Nanobody substitutions at the surface of a DUF2442 domain

The DUF2442 domain-containing protein from a Calditrichota bacterium posed a problem of mixed chemistry. Its site combined a lysine-rich strand, a short helix of mostly small side chains and an acidic loop residue, so a binder had to accommodate charges, nonpolar patches and exposed backbone close together. None of these nanobodies was made or assayed, and all structures and binding effects are computed predictions.

Target sequence: MKKIVDVKVKKHFVIWLKYADGVSGEIDLSSYAKKGVFNIWDDSAVFANVSIGEFGELRWTDEVELCADALYLKLTGQKPEDLFKQLSKESVNA

Starting nanobody: EVQLVESGGGVVQPGGSLRLSCVASRIDIRYIAFAWYRQTPGNQRDWLATINIFGDTEYADSVKGRFTVSRDNAKNTVYLQMNSLRPEDTALYYCRDGRYLYWGQGTLVTVSS

Predicted structure:
């Protein structure tokens, strides 16, 4: 699993992430904002209330979270199969 | 029970300053983002400023450069420093937490000339 080590809210719907491997960048999450459980992000206080969960996920509420590996793919543009290969190697080398 | 209590409102002349406080009870603000809103009679609450646990802030254009949101985790308190106040800043001011979605009861600010 790719591990998020830092998160900042740059503005409403925009976050910056840093991973333990040094990958970092900004992600615009506005595309998620109109879908189901993510509609609570319309409240700026709710969107800003982000933290890194026990399993490395980004959490806003008990029901609203994003997977660290999914965000890593979004940042890097990698295909899921390439990330799976990386995670298999990291598990063996740990 | 979680409570948010705003204070620091009052009457001030145009160009004056006030600092509002939002004291939280029964929650630890270290893990919670907060926002300030204001409301005039007959209108919806307008968002003013937001601060998160990392110290990231965002401001509405109408108050940017005049208002500053801050937090003191040791006092479990969020602040709104309001400078260069104008008559149009007259309103009931509220804080709101980003996790449990509570509102305070509000504190009245009147800017009169």
């Amino acid at each position: 699993m790719k591990k998020i080590v830092d998160v900042k809210v740059k503005k409403h719907f925009v976050i910056w992430l840093k991973y333990a491997d040094g990958v970092s960048g900004e992600i615009d999450l506005s595309s998620y904002a109109k879908k189901g459980v993510f509609n609570i992000w319309d409240d700026s206080a709710v969107f800003a209330n982000v933290s890194i969960g026990e399993f490395g996920e980004l959490r806003w509420t008990d029901e609203v979270e994003l997977c660290a590996d999914a965000l890593y793919l979004k940042l890097t543009g990698q295909k899921p199969e390439d990330l799976f290969k990386q995670l298999s190697k990291e598990s063996v080398n740990a | 029970e979680v409570q948010l209590v705003e204070s620091g409102g009052g009457v001030v002349q145009p160009g004056g300053s006030l600092r509002l406080s939002c004291v939280a009870s029964r929650i630890d603000i270290r893990y919670i983002a907060f926002a300030w809103y204001r409301q005039t009679p007959g209108n919806q609450r307008d968002w003013l400023a937001t601060i998160n646990i990392f110290g990231d802030t965002e401001y509405a254009d109408s108050v940017k450069g005049r208002f500053t949101v801050s937090r003191d985790n040791a006092k479990n308190t969020v602040y709104l420093q309001m400078n260069s106040l104008r008559p149009e800043d007259t309103a009931l001011y509220y804080c709101r937490d980003g996790r449990y979605l509570y509102w305070g009861q509000g504190t009245l600010v009147t800017v009169s000339s």

Numbering runs sequentially along each chain and follows no antibody scheme. All substitutions were in the binder. Each mutant was built on and compared with the reference, the best design up to that point.

The first mutant was p.Ala35Ile + p.Thr50Phe + p.Ile53Val. Ala35 in CDR1 had rested on target Ala45, while in CDR2 Thr50 had hydrogen-bonded to target Ser44 and Ile53 had grazed target Val50. Predicted affinity decreased sharply, and no reliable complex emerged. Added bulk against the helix may have been responsible, but the substitutions could not be separated.

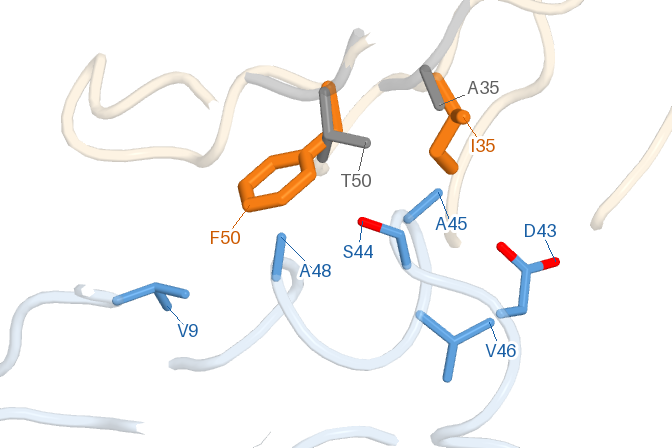
p.Thr50Phe and p.Ala35Ile are overlaid on the earlier pose near target Ser44 and Ala45, with old side chains gray, new ones orange and target residues blue. Dashes in these pictures mark polar contacts in a single prediction; the text counts only contacts that most of the models share.

In p.Phe54Tyr + p.Glu58Leu + p.Arg99Lys, CDR2 Phe54 had packed against target Val7 and Val50. Glu58 had lain against target Lys11 and His12, hydrogen-bonding to the latter's backbone, and CDR3 Arg99 had brushed target Asn49. This mutant was a much better predicted binder and became the reference. Tyr54 kept the packing and added a hydrogen bond to the target's Val50 backbone, Leu58 met target Val9 and Lys11, and Lys99 stayed peripheral. The new hydroxyl and the nonpolar contact were both plausible contributors, though neither was tried alone.

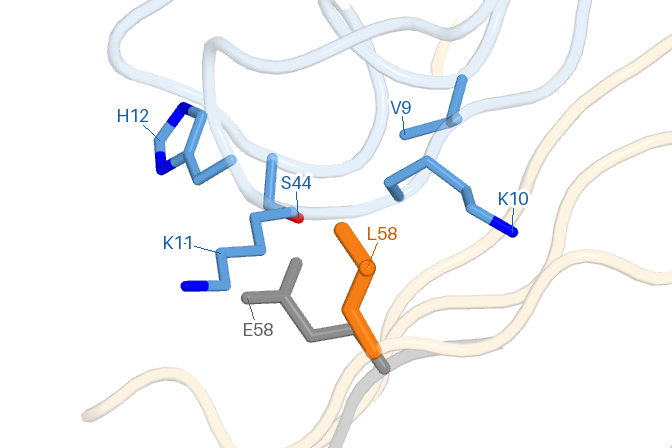
p.Glu58Leu is shown with target Val9, Lys11 and His12.

The mutant p.Ala33Ser + p.Arg96Ser altered CDR1 Ala33, which had contacted target Ala48 and Asn49, and CDR3 Arg96, which had formed a salt bridge with target Asp43. The pair was predicted to be strongly deleterious. Ser33 hydrogen-bonded to target Asn49, but Ser96 had no lasting partner. Although binder Tyr100 reached target Asp43, the contacts of binder Ala35, Tyr37 and Thr50 disappeared, suggesting that the salt bridge had helped seat this whole face.

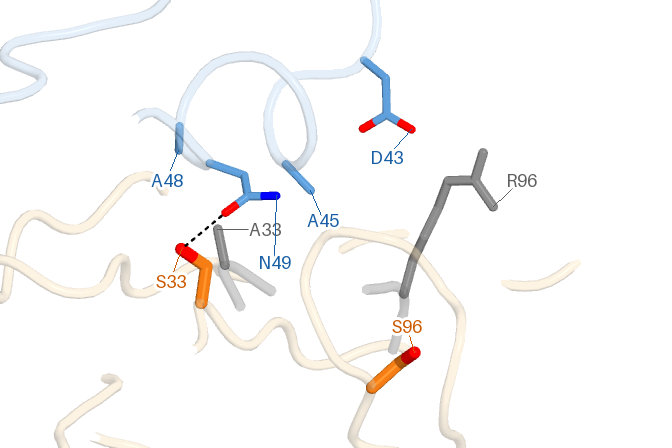
p.Ala33Ser and p.Arg96Ser are shown with target Asp43, Ala48 and Asn49.

For p.Thr57Ile + p.Leu101Met, CDR2 Thr57 had made no consistent contact, and CDR3 Leu101 had only skimmed target Asp43 and Val46. Predicted affinity increased, and both substitutions were carried forward. Met101 packed against target Val46, perhaps because its unbranched chain reached more easily, and framework Trp47 gained a hydrogen bond to target Ser44. Ile57 remained off the interface, so any contribution from it was presumably indirect.

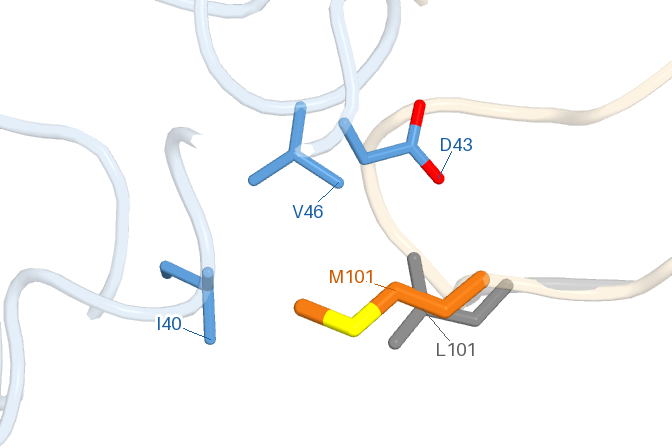
p.Leu101Met is shown with target Ile40, Asp43 and Val46.

The CDR2 mutant p.Asp56Glu + p.Ile57Glu + p.Leu58Glu replaced Asp56, which had touched target Lys8 and Val9 and hydrogen-bonded to the Val9 backbone, along with the unengaged Ile57 and the Leu58 lying on target Lys11. It was expected to be a far weaker binder. Glu58 recovered the bond to target His12, but Glu56 scarcely reached the strand, Glu57 found no partner, and binder Asn52 and Tyr54 lost their hydrogen bonds to the target backbone. Acidic residues near lysines apparently could not compensate for a poorer fit.

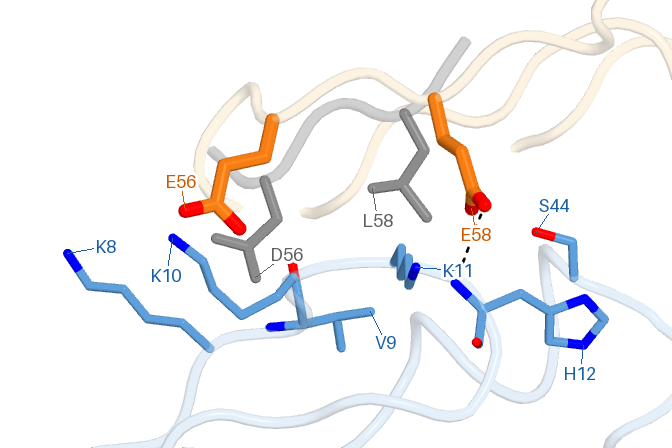
p.Leu58Glu and p.Asp56Glu are shown with target Lys8, Val9, Lys11 and His12.

The substitution p.Gly98Lys changed a CDR3 glycine in light contact with target Ala45, Val46 and Asn49. It was predicted to weaken binding greatly, and no dependable pose was found. The glycine may have left necessary room for the helix, or allowed a loop conformation that other residues disfavor.

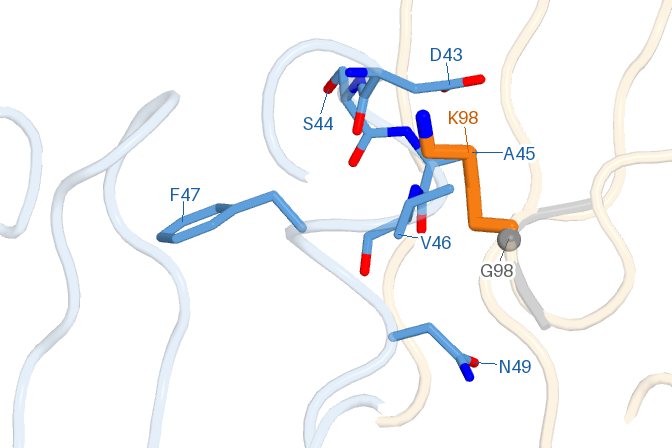
p.Gly98Lys is overlaid on the earlier pose near target Ala45, Val46 and Asn49.

With p.Ala35Leu, the methyl group resting on target Ala45 became a branched chain. The result was a much poorer predicted binder with no credible placement. Because both residues are nonpolar, this isolated change pointed to a lack of space against the helix.

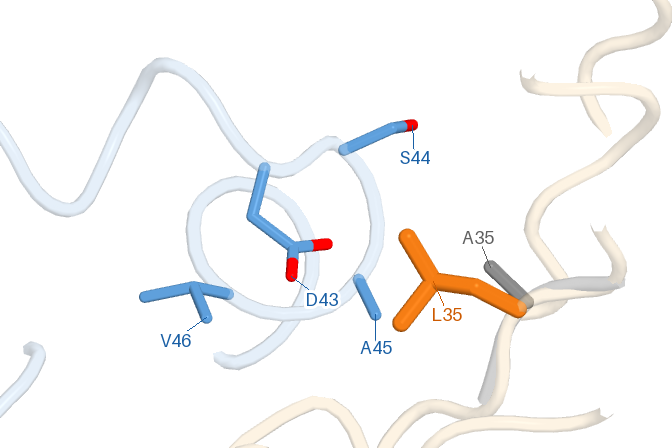
p.Ala35Leu is overlaid on the earlier pose near target Ser44, Ala45 and Val46.

The pair p.Tyr54Pro + p.Gly98Asn replaced the ring on target Val7 and Val50 and the glycine beside the helix. Predicted affinity decreased steeply, leaving the binding mode unresolved. Proline lacks tyrosine's reach and hydroxyl, and asparagine may have crowded the helix; either could have sufficed.

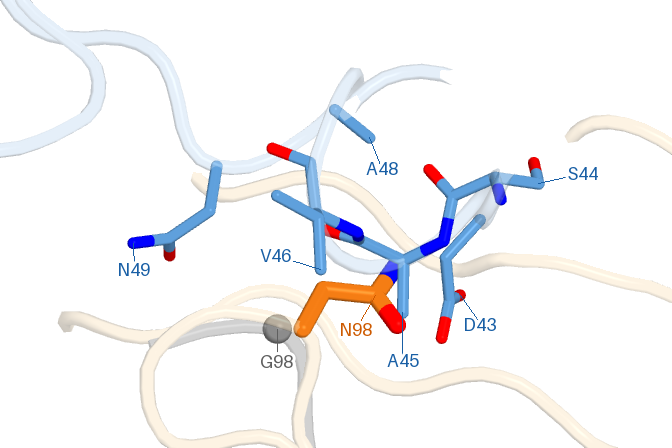
p.Gly98Asn is overlaid on the earlier pose near target Ala45, Val46 and Asn49.

In p.Ala33Ser + p.Arg96Ile + p.Lys99His, Ala33 had lain on target Ala48 and Asn49, Arg96 had paired with target Asp43, and Lys99 had grazed target Asn49. The combination was predicted to be highly deleterious and gave no trustworthy complex. Losing the salt bridge was again a likely cause, but both Arg96 mutants also carried Ser33, so the effects remained entangled.

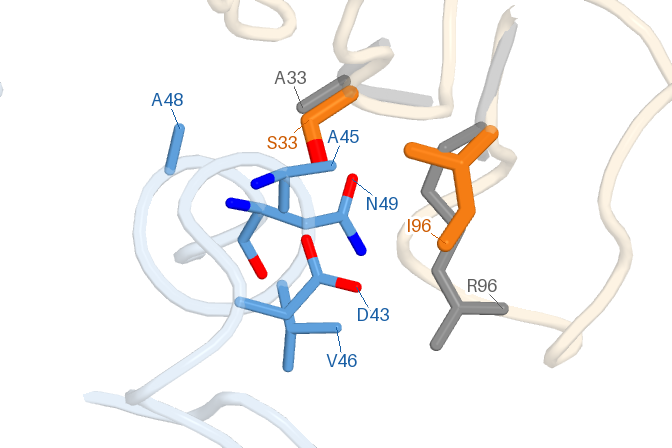
p.Ala33Ser and p.Arg96Ile are overlaid on the earlier pose near target Asp43, Ala48 and Asn49.

The substitution p.Ile53Arg changed a CDR2 residue that had no persistent target contact in the reference. It was predicted to strengthen binding, and the mutant became the new reference. Arg53 only brushed target Val50 and Ser51, which did not explain the gain. A polar side chain may simply have suited the edge of the interface.

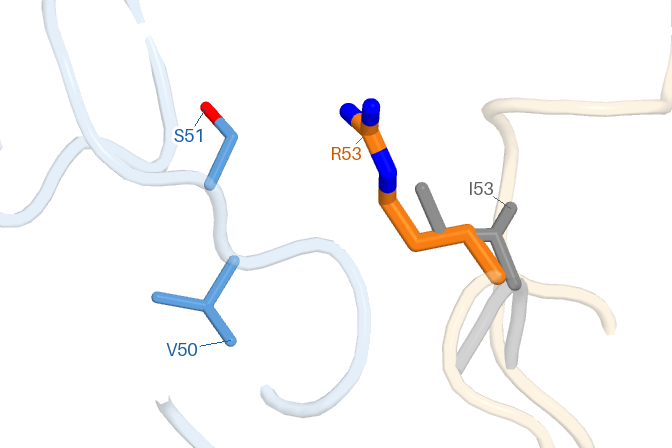
p.Ile53Arg is shown with target Val50 and Ser51.

The mutant p.Ala35Ser + p.Tyr54Asn + p.Gly98Leu changed the alanine on target Ala45, the tyrosine on target Val7 and Val50, and the glycine by the helix. A far weaker binder was expected, and its position could not be modelled reliably. Serine adds little bulk, so the lost ring or the enlarged residue 98 seemed likelier causes, although a hydroxyl might also have been unwelcome at position 35.

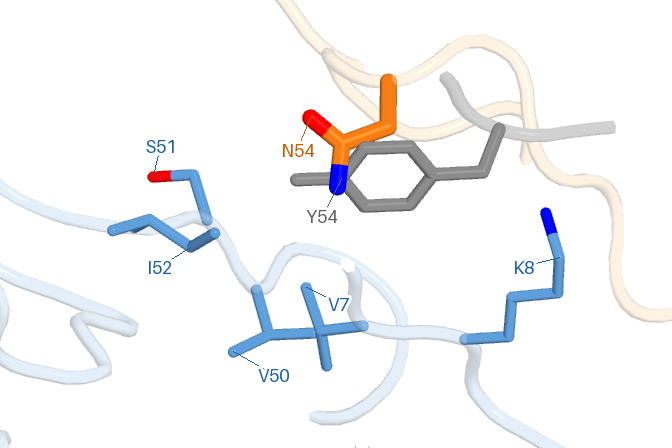
p.Tyr54Asn is shown with target Val7, Val50 and Ser51.

In p.Thr50Arg, the original threonine had both packed against and hydrogen-bonded to target Ser44. Predicted affinity decreased drastically, with no convincing pose. Arginine can donate hydrogen bonds, but it was probably too long for this close contact, a reading consistent with the earlier Phe50 mutant.

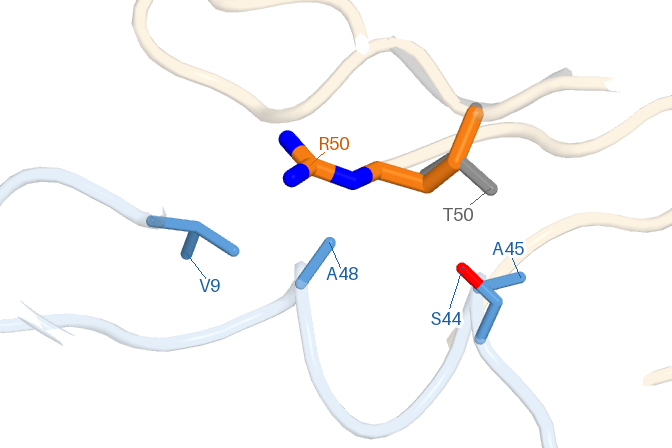
p.Thr50Arg is overlaid on the earlier pose near target Ser44, Ala45 and Ala48.

For p.Tyr54Met + p.Asp56Asn, the old residues had hydrogen-bonded to the target backbone at Val50 and Val9, respectively, and packed along the neighboring strand. This was a much poorer predicted binder. Neither replacement held a steady contact, and binder Asn52 lost its bond to target Ala48, although Arg53 engaged target Asn49 and the Val50 backbone. Preserving only hydrophobicity at 54 and shape at 56 appeared insufficient.

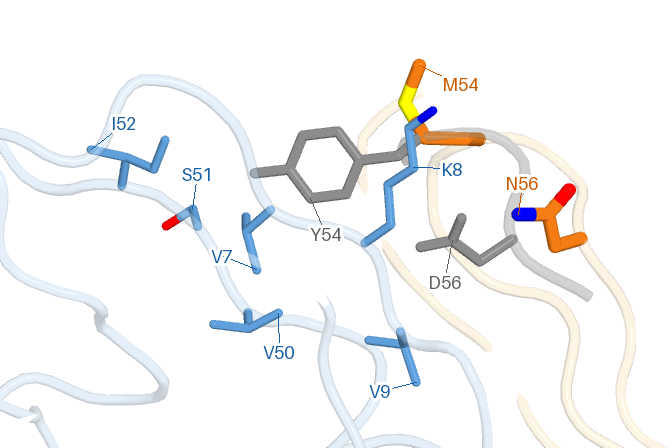
p.Tyr54Met and p.Asp56Asn are shown with target Val7, Lys8, Val9 and Val50.

The substitution p.Leu58Gly removed the side chain that lay against target Lys11. It was predicted to weaken binding severely. Gly58 made no stable contact, and while binder Ile57 met target Val9, Trp47 lost its bond to target Ser44 and Asn52 left target Ala48. Leucine probably both covered the lysine's aliphatic stem and steadied the surrounding CDR2.

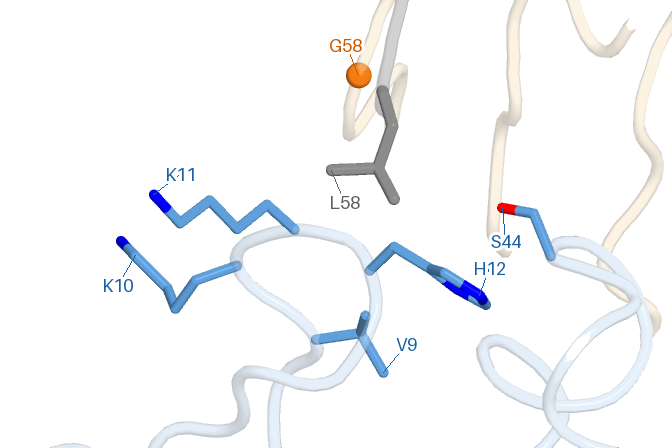
p.Leu58Gly is shown with target Val9, Lys11 and His12.

With p.Asp56Leu, a nonpolar residue of similar size replaced the aspartate contacting target Lys8 and the Val9 backbone. The change was predicted to be strongly deleterious. Leu56 still touched target Val9, but the hydrogen bond vanished, as did the backbone bonds made by binder Asn52 and Tyr54. Together with the Glu56 and Asn56 mutants, this suggested that a short carboxylate held the loop in register.

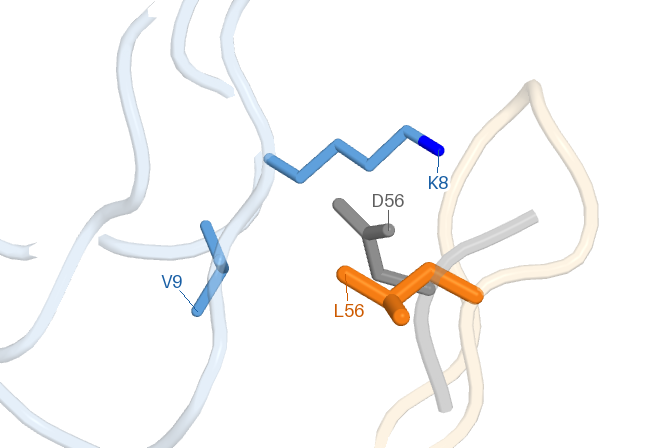
p.Asp56Leu is shown with target Lys8 and Val9.

The pair p.Thr50Ser + p.Leu58Gln altered the residues on target Ser44 and Lys11, respectively. Predicted affinity decreased, though less than in the other rejected mutants. Ser50 only skimmed the helix, and Gln58 hydrogen-bonded to the target's Val9 backbone. Binder Arg53 and Arg96 gained packing on target Ser51 and Ala45, but Tyr54 left target Val50 and Trp47 lost its bond to target Ser44. Threonine's methyl group, leucine's nonpolar surface or both may have maintained the earlier fit.

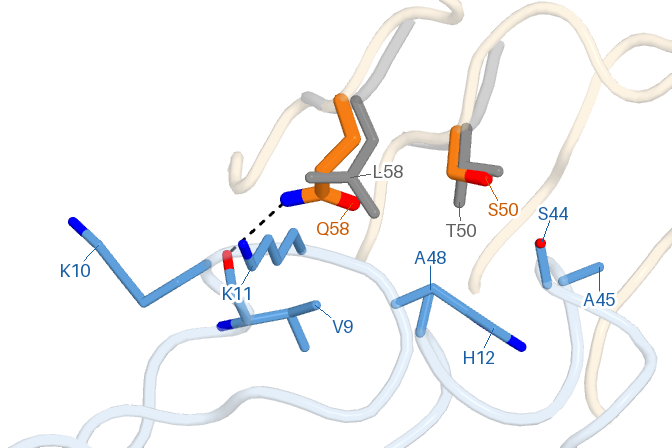
p.Leu58Gln and p.Thr50Ser are shown with target Val9, Lys11, Ser44 and Ala48.

In p.Ile32Leu + p.Ala35Glu + p.Tyr54Met, CDR1 Ile32 had grazed target Asn49, Ala35 had rested on target Ala45, and Tyr54 had covered target Val7 and Val50. The mutant was expected to be a much weaker binder, and no reliable complex formed in the prediction. A bulky charge against the helix and the missing ring were both plausible causes, leaving the effect of Leu32 unknown.

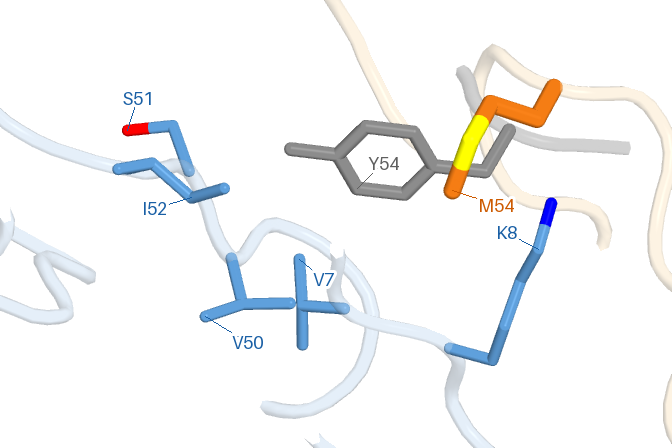
p.Tyr54Met is overlaid on the earlier pose near target Val7 and Val50.

The best design overall carried p.Ile53Arg + p.Phe54Tyr + p.Thr57Ile + p.Glu58Leu + p.Arg99Lys + p.Leu101Met. It was a far better predicted binder than the starting nanobody, and its interface was modelled with confidence.

Final nanobody: EVQLVESGGGVVQPGGSLRLSCVASRIDIRYIAFAWYRQTPGNQRDWLATINRYGDILYADSVKGRFTVSRDNAKNTVYLQMNSLRPEDTALYYCRDGKYMYWGQGTLVTVSS

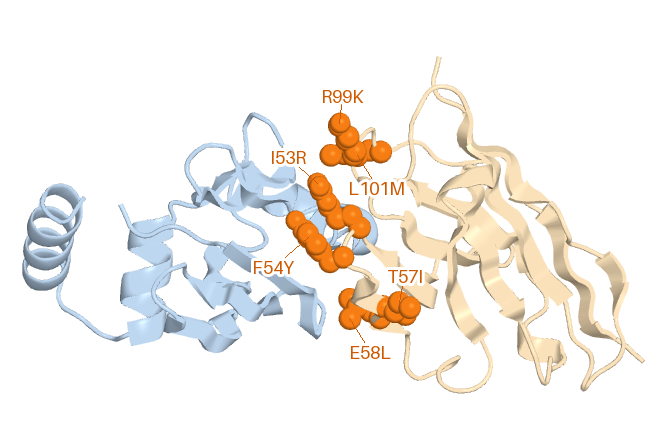
The final complex is shown with the target pale blue, the binder pale orange and the side chains that differ from the start as orange spheres.

Against the target's helix and adjoining loops, the predictions favored a close fit from small binder residues: Ala33 by Ala48 and Asn49, Ala35 on Ala45, Thr50 on Ser44, and glycine at 98. Target Asp43 was paired with binder Arg96 and Tyr37, while binder Trp47 and Asn52 hydrogen-bonded to target Ser44 and the Ala48 backbone. Flexible, nonpolar Met101 covered target Val46.

Along the target's strand, the predictions favored a hydroxyl-bearing ring at binder position 54 over Val7 and Val50, aspartate at 56 for the Val9 backbone, and leucine at 58 against Lys11, with arginine at the peripheral position 53. They disfavored bulk at 35, 50 and 98, a nonpolar residue at 56 and loss of the side chain at 58. Removing the ring at 54, removing the charge at 96 and crowding CDR2 with glutamates also looked unfavorable, although that evidence came only from combined substitutions.